Designing a minibinder for a maize response regulator

This site on a response regulator from Zea mays posed a problem of mixed chemistry: leucine, alanine and methionine side chains lay beside charged glutamates and exposed loop backbone. A binder had to cover nonpolar surface while leaving the polar groups with water or a partner. All structures and binding effects described here were computed rather than measured, and however plausible, they remain predictions.

Target sequence: MAAAAPAPASVAPSSAPKATGDSRKTVVSVDASELEKHVLAVDDSSVDRAVIARILRGSRYRVTAVESATRALELLALGLLPDVSMIITDYWMPGMTGYELLKCVKESAALRGIPVVIMSSENVPTRITRCLEEGAEGFLLKPVRPADVSRLCSRIR

Starting minibinder, 73 residues: MSNLSPATPEQRKELEKKVKKLEKLLKKAGVKNIKDIDIKAYLLAWFLKTGKVPGKEELEELRKKIEEEIKAN

Structure prediction before any mutation:
Amino acid sequence: MAAAAPAPASVAPSSAPKATGDSRKTVVSVDASELEKHVLAVDDSSVDRAVIARILRGSRYRVTAVESATRALELLALGLLPDVSMIITDYWMPGMTGYELLKCVKESAALRGIPVVIMSSENVPTRITRCLEEGAEGFLLKPVRPADVSRLCSRIR
Amino acid sequence: MSNLSPATPEQRKELEKKVKKLEKLLKKAGVKNIKDIDIKAYLLAWFLKTGKVPGKEELEELRKKIEEEIKAN
Repeated sequence: MAAAAPAPASVAPSSAPKATGDSRKTVVSVDASELEKHVLAVDDSSVDRAVIARILRGSRYRVTAVESATRALELLALGLLPDVSMIITDYWMPGMTGYELLKCVKESAALRGIPVVIMSSENVPTRITRCLEEGAEGFLLKPVRPADVSRLCSRIR
Repeated sequence: MSNLSPATPEQRKELEKKVKKLEKLLKKAGVKNIKDIDIKAYLLAWFLKTGKVPGKEELEELRKKIEEEIKAN
């Protein structure tokens, strides 16, 4: 939505020159993989984590899926996930919640430009409002559907 | 560019040591149920906010913050 201040000077060729197993793609170029956006997905439920990862990959995102907010913070701090275009996280998780993860990301000068989307199985208006006030890009009710992701992608791009 | 400055290998080792040190400081302060406290998350949040591994003074600030948040809950 709003242009993030982070420098979008990522003009390097793709670092992931692999075919994704789609025979409709031409085998000669890494350009398609260079255009993939990278999503960090955070959910402590193995089933829900697999579902959101599958939906996102179906929309041509590169996905790193982790089981906790702490693991997400670790990957970001260690630079193992350069160029993350979006974080999508469950709200309730043991230890650090998705709400706390949202605040941590938005308090970081290096990370605050990354859109954060919250997922929840509960439609609680005050909770939604608080997430948006803290800078969440969006709030999705589970089960997340491909249409929900398509709407998010059009807003982020 | 987001200028993400990843932790160097040395900083990673120091962060791991600081987890144990902060745990000890909390135990010394009489904090109970330390297993329920995500100490690593506090240190990682600090690193992401500041770009630095907390030193002795900053660890005491984190210990105090954690104790205050536990009391508030």

At the start, the binder's second helix laid L44, F47 and L48 against a target patch around L73 and A77, while D38 and K40 made polar contacts with target T70 and E74. The binder's N-terminal loop ran over target A77, L78, G79 and L111. Each trial changed the parent sequence, meaning the best design up to that point.

1. With L48I and E69K, the modelled interface improved greatly. In helix 2, I48 kept the leucine's contacts with target L73, A77 and L111 and its backbone hydrogen bond to S108, and also reached L76 and C104. In helix 3, an unpartnered glutamate became a lysine that formed a salt bridge with target E100. Fuller packing and complementary charge may both have helped, but their effects were not separated. Both changes were carried forward.

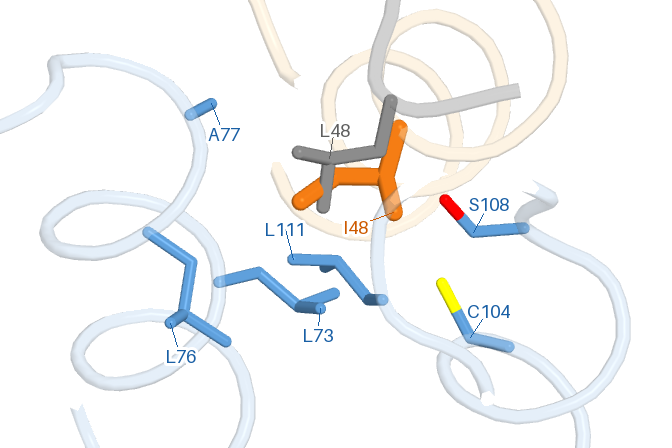
L48I is shown among target L73, L76, A77, C104 and L111, with the old side chain gray, the new one orange and target residues blue. Only one of the repeated predictions is pictured each time, with dashes for its possible hydrogen bonds; some don't hold up in repeat predictions, and the text doesn't count them.

2. F47Y and I48N gave a far poorer predicted binder. The pose shifted: Y47 lacked the phenylalanine's contact with target A77, and N48 lay against target M96, away from the leucine-rich patch. An amide is costly to bury among hydrocarbons, which may explain the move, although the tyrosine could share the blame.

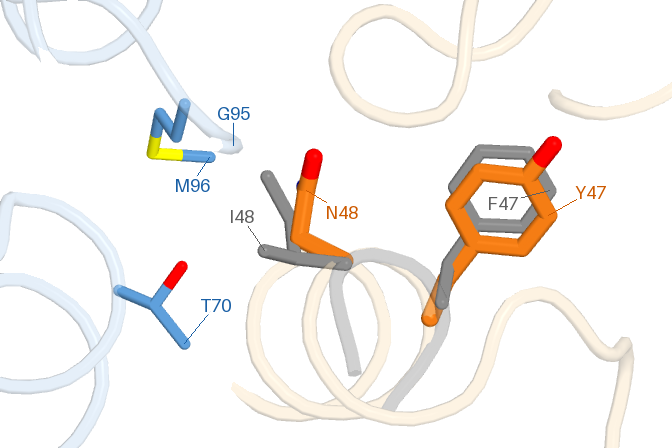
I48N and F47Y appear with target T70, G95 and M96, the old binder overlaid on the new pose.

3. R12Q, I37S and A41G came out ahead in the prediction. In helix 1, Q12 still rested on target L78 but lacked the arginine's hydrogen bond. In helix 2, S37 made a backbone hydrogen bond to target T70, where I37 had no lasting contact, and binder D38 let go of T70. G41 only grazed target T70 and M96, against which alanine had packed. Smaller side chains may have let the helix settle better. All three changes entered the parent sequence.

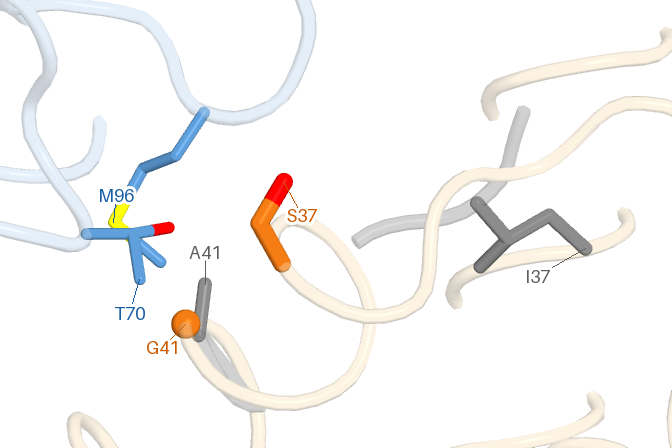
A41G and I37S are drawn beside target T70 and M96.

4. Predicted affinity fell with G41A and Y42D. The restored methyl group at binder position 41 met target T70 and M96 again. Y42 had skimmed target G95, M96 and E100, whereas D42 brushed only M96. Crowding by the alanine or a negative charge near E100 could account for the loss.

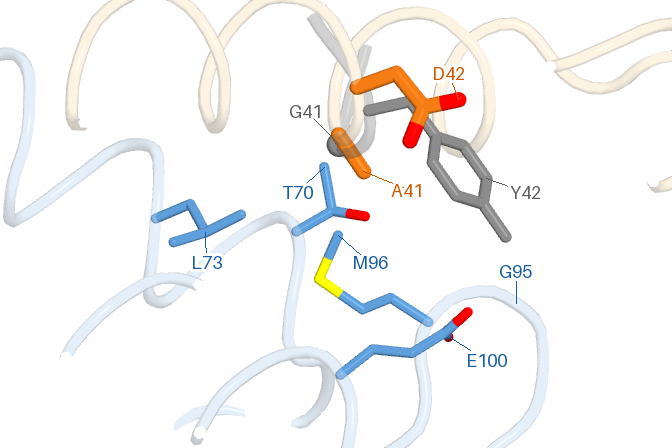
G41A and Y42D are shown with target T70, L73, G95, M96 and E100.

5. M1F, S37H and K40S made the design less likely to bind, by the model. The terminal F1 gained packing against target A110, but H37 lost the hydrogen bond to target T70, and S40 could not replace the lysine's salt bridge to target E74. The polar losses probably outweighed the added nonpolar contact.

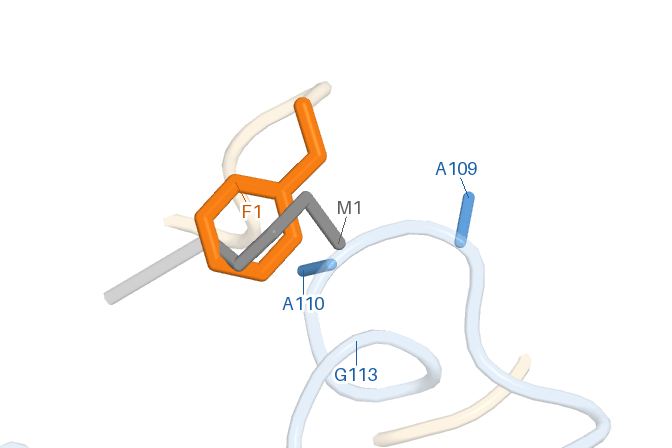
M1F appears near target A109, A110 and G113, with the old binder superimposed on the new pose.

6. S2P left the prediction essentially unchanged. Serine in the binder's N-terminal loop had rested against target P82, while proline only brushed A110, suggesting that the P82 contact mattered little. The parent sequence was kept.

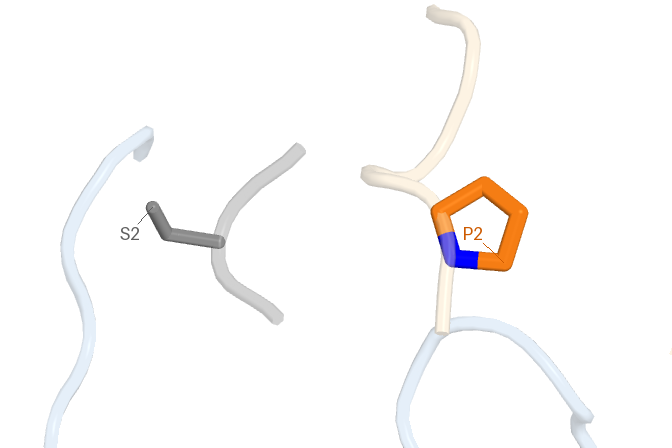
S2P is shown with the old binder overlaid on the new pose and no target residue close enough to draw.

7. A7V, A45G and I48V came out about level in the prediction. V7 preserved the backbone hydrogen bond to target A77 and added packing against L78. In helix 2, G45 loosened its contact with target C104, and V48 held L73 and L111 but gave up A77 and C104. Gains and losses may have cancelled, or each may have been small. None of the changes was retained.

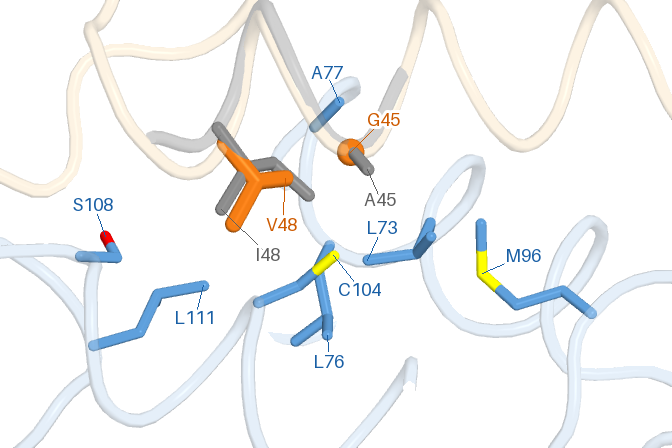
I48V and A45G are drawn with target L73, A77, M96, C104 and L111.

8. With G41Q, I48V and K69Y, the design was far less likely to bind, by the model. No reliable placement emerged, so new contacts could not be read. Valine had been tolerated in trial 7, albeit with other changes, so suspicion fell on the added bulk at binder position 41 and the loss of the charge that paired with target E100.

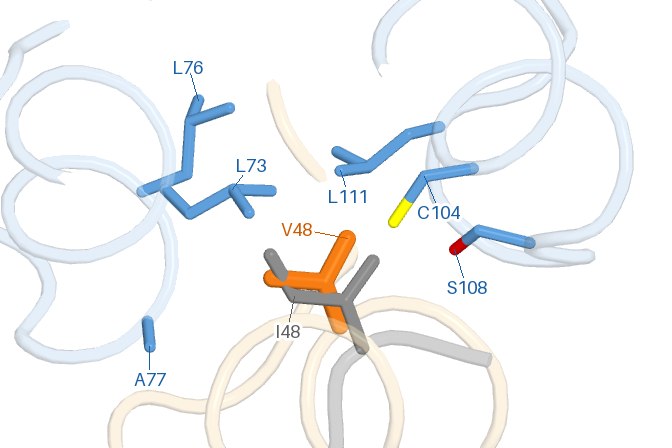
I48V is shown with target L73, L76, A77, C104, S108 and L111.

9. G41I alone made the modelled interface deteriorate sharply. Isoleucine packed against target T70, G95 and M96, where glycine had made little contact, yet binder S37 lost its hydrogen bond to T70 and A45 came off target C104. The branched side chain probably wedged the helix away, gaining local contact at its neighbours' expense.

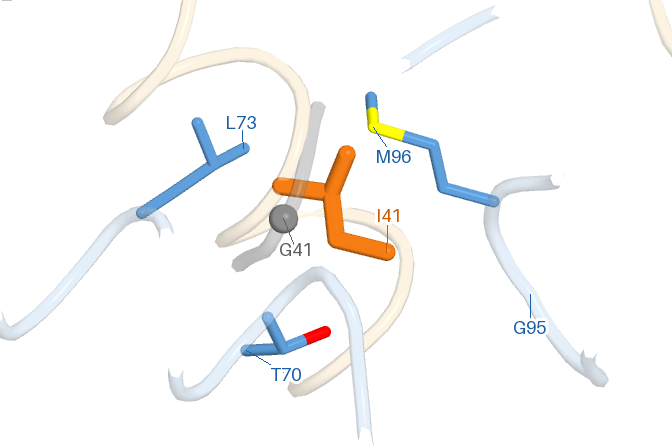
G41I appears beside target T70, L73, G95 and M96.

10. S37I and I48L, both returns to starting residues, came out behind in the prediction. L48 touched the same target residues as I48, whereas I37 lost the backbone hydrogen bond to target T70, which paired with binder D38 again. The contacts pointed toward position 37, though a subtler cost of leucine's shape could not be excluded.

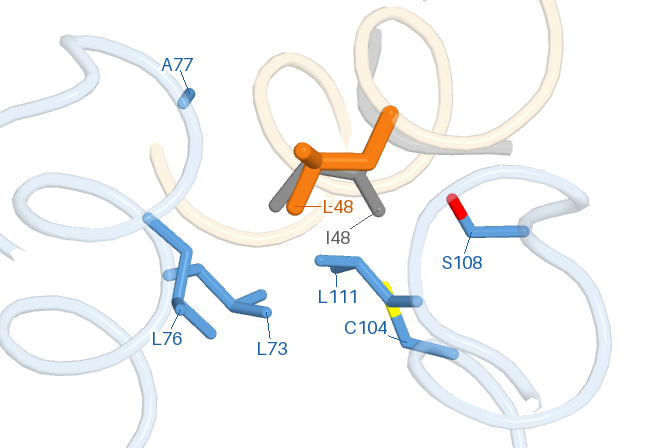
I48L is drawn among target L73, L76, A77, C104, S108 and L111.

11. Predicted affinity held steady with S2K. The loop traded serine's contact with target P82 for glancing contacts with A110 and L111, and the new charge found no salt bridge. Serine stayed in the parent sequence.

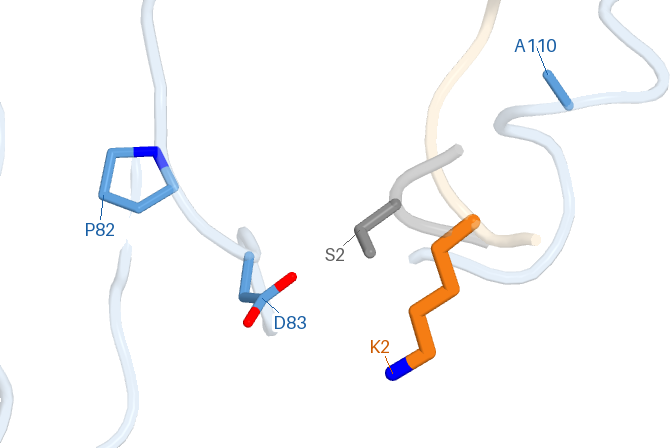
S2K is shown near target P82, D83 and A110.

12. S2F, P6S and D38H produced a much poorer predicted binder. F2 left target P82, and S6 kept target L78 but lost the proline's contact with G79. In helix 2, H38 gained packing and a hydrogen bond at target G95, which aspartate had only skimmed. Losing proline's rigid ring may have loosened the loop, but no single change was isolated.

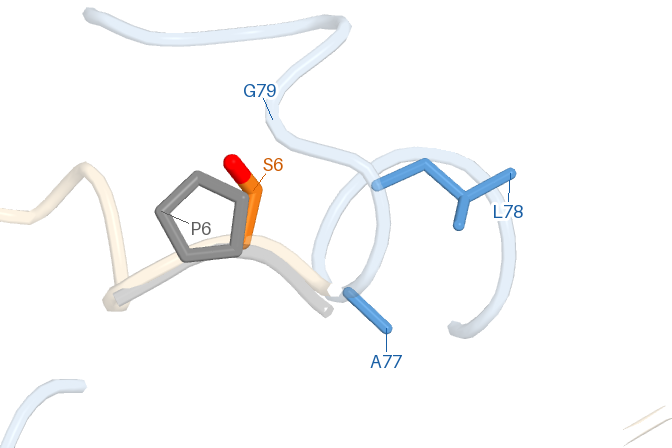
P6S appears alongside target A77, L78 and G79.

13. The modelled interface deteriorated with S37I and K69L. I37 again lacked the hydrogen bond to target T70. L69 lost both the salt bridge to target E100 and the hydrogen bond to the G95 backbone. Neither nonpolar replacement found a lasting contact, suggesting that this edge of the site suited polar residues.

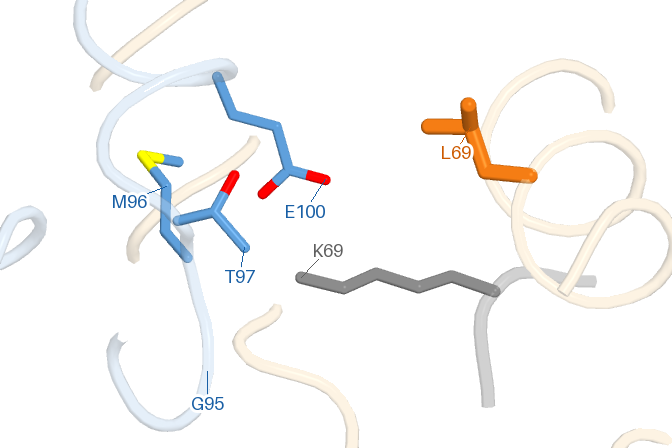
K69L is drawn with target G95, M96, T97 and E100.

14. Predicted affinity fell steeply with A7P and K40R. P7 touched target L78 but lost alanine's backbone hydrogen bond with A77, consistent with proline having no amide hydrogen to donate. R40, although still positive, failed to keep the salt bridge to target E74. Either loss could have contributed.

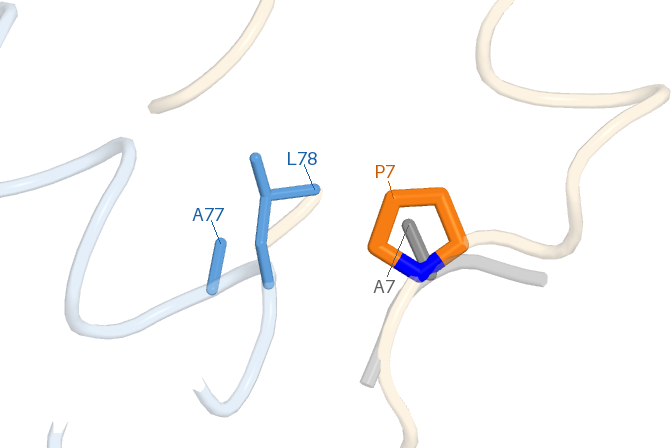
A7P is shown next to target A77 and L78.

15. M1Q, L4M and P6E came out behind in the prediction. Q1 lost a faint contact with target A110, M4 gave up the leucine's packing against A110 and L111, and E6 kept G79 but left L78. The binder's loop covered less nonpolar surface, a likely cause of the decline.

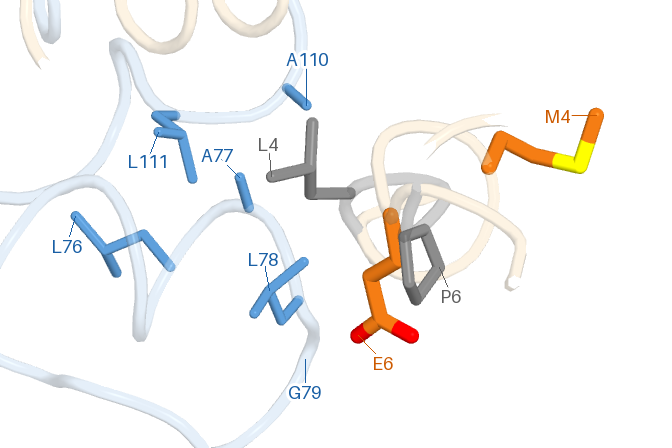
P6E and L4M appear with target L78, G79, A110 and L111.

16. S2R and Y42S yielded a poorer predicted binder. R2 lost the contact with target P82, and S42 lost the tyrosine's light contacts around target M96. Position 2 had already tolerated proline and lysine, so the missing aromatic ring seemed the likelier cause, in keeping with trial 4.

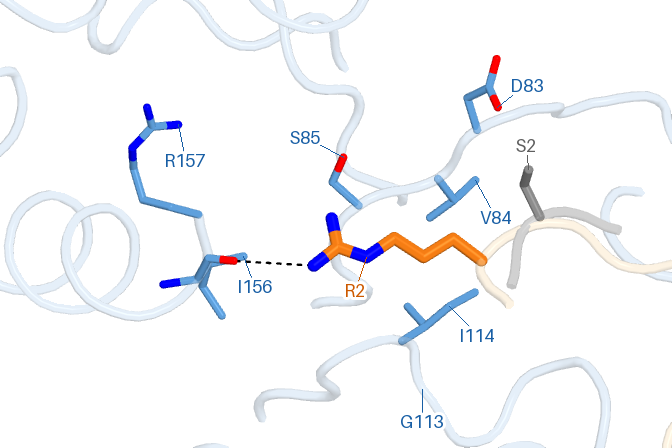
S2R is drawn with target D83, V84, S85, I114 and R157.

17. With W46H, predicted affinity rose. Neither tryptophan nor histidine at this helix 2 position made a persistent contact with the target. Binder M1 newly packed against target I114, but the contacts did not clearly explain the gain. The change joined the parent sequence.

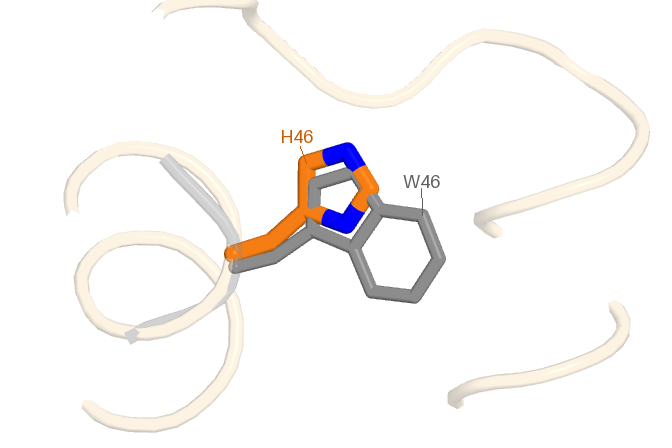
W46H is shown with no target residue near enough to draw.

18. N3K made no appreciable difference to the prediction. Asparagine and lysine alike only grazed target A110, so this loop position probably faced mostly solvent. The change was not kept.

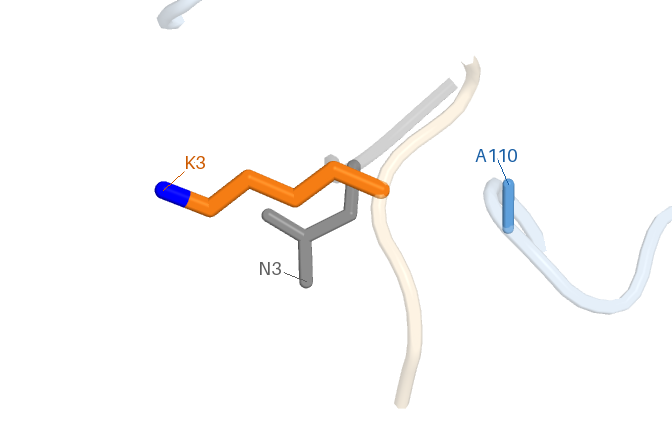
N3K appears beside target A110.

The best design came from trial 17 and carried R12Q, I37S, A41G, W46H, L48I and E69K. It was a far better predicted binder than the starting design, with a confidently modelled interface.

Final sequence: MSNLSPATPEQQKELEKKVKKLEKLLKKAGVKNIKDSDIKGYLLAHFIKTGKVPGKEELEELRKKIEEKIKAN

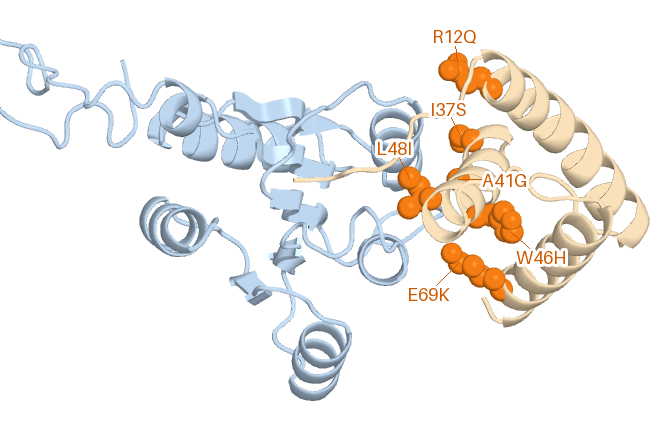
The final complex is shown with the target pale blue, the binder pale orange and the side chains that differ from the start as orange spheres.

For this target, the predictions favored a nonpolar face on binder helix 2, with L44, A45, F47 and I48 covering target L73, L76, A77, C104 and L111. Around it they favored lysines at binder positions 40, 49 and 69, paired with target E74, E107 and E100 respectively, although position 49, like 44, was never varied. Near target T70, the preferred combination was small, with serine at binder position 37 and glycine at 41. Tyrosine at 42 and histidine at 46 were also favored despite little direct contact. In the binder's loop, the best design kept nonpolar L4 and P6 and a backbone at position 7 able to hydrogen-bond with target A77, while positions 2 and 3 tolerated the single changes tried.

The predictions argued most directly against bulk at binder position 41. On the weaker evidence of combined changes, they also disfavored a polar residue at 48, proline at 7, large residues at 37, and the replacement of P6, K40 or K69.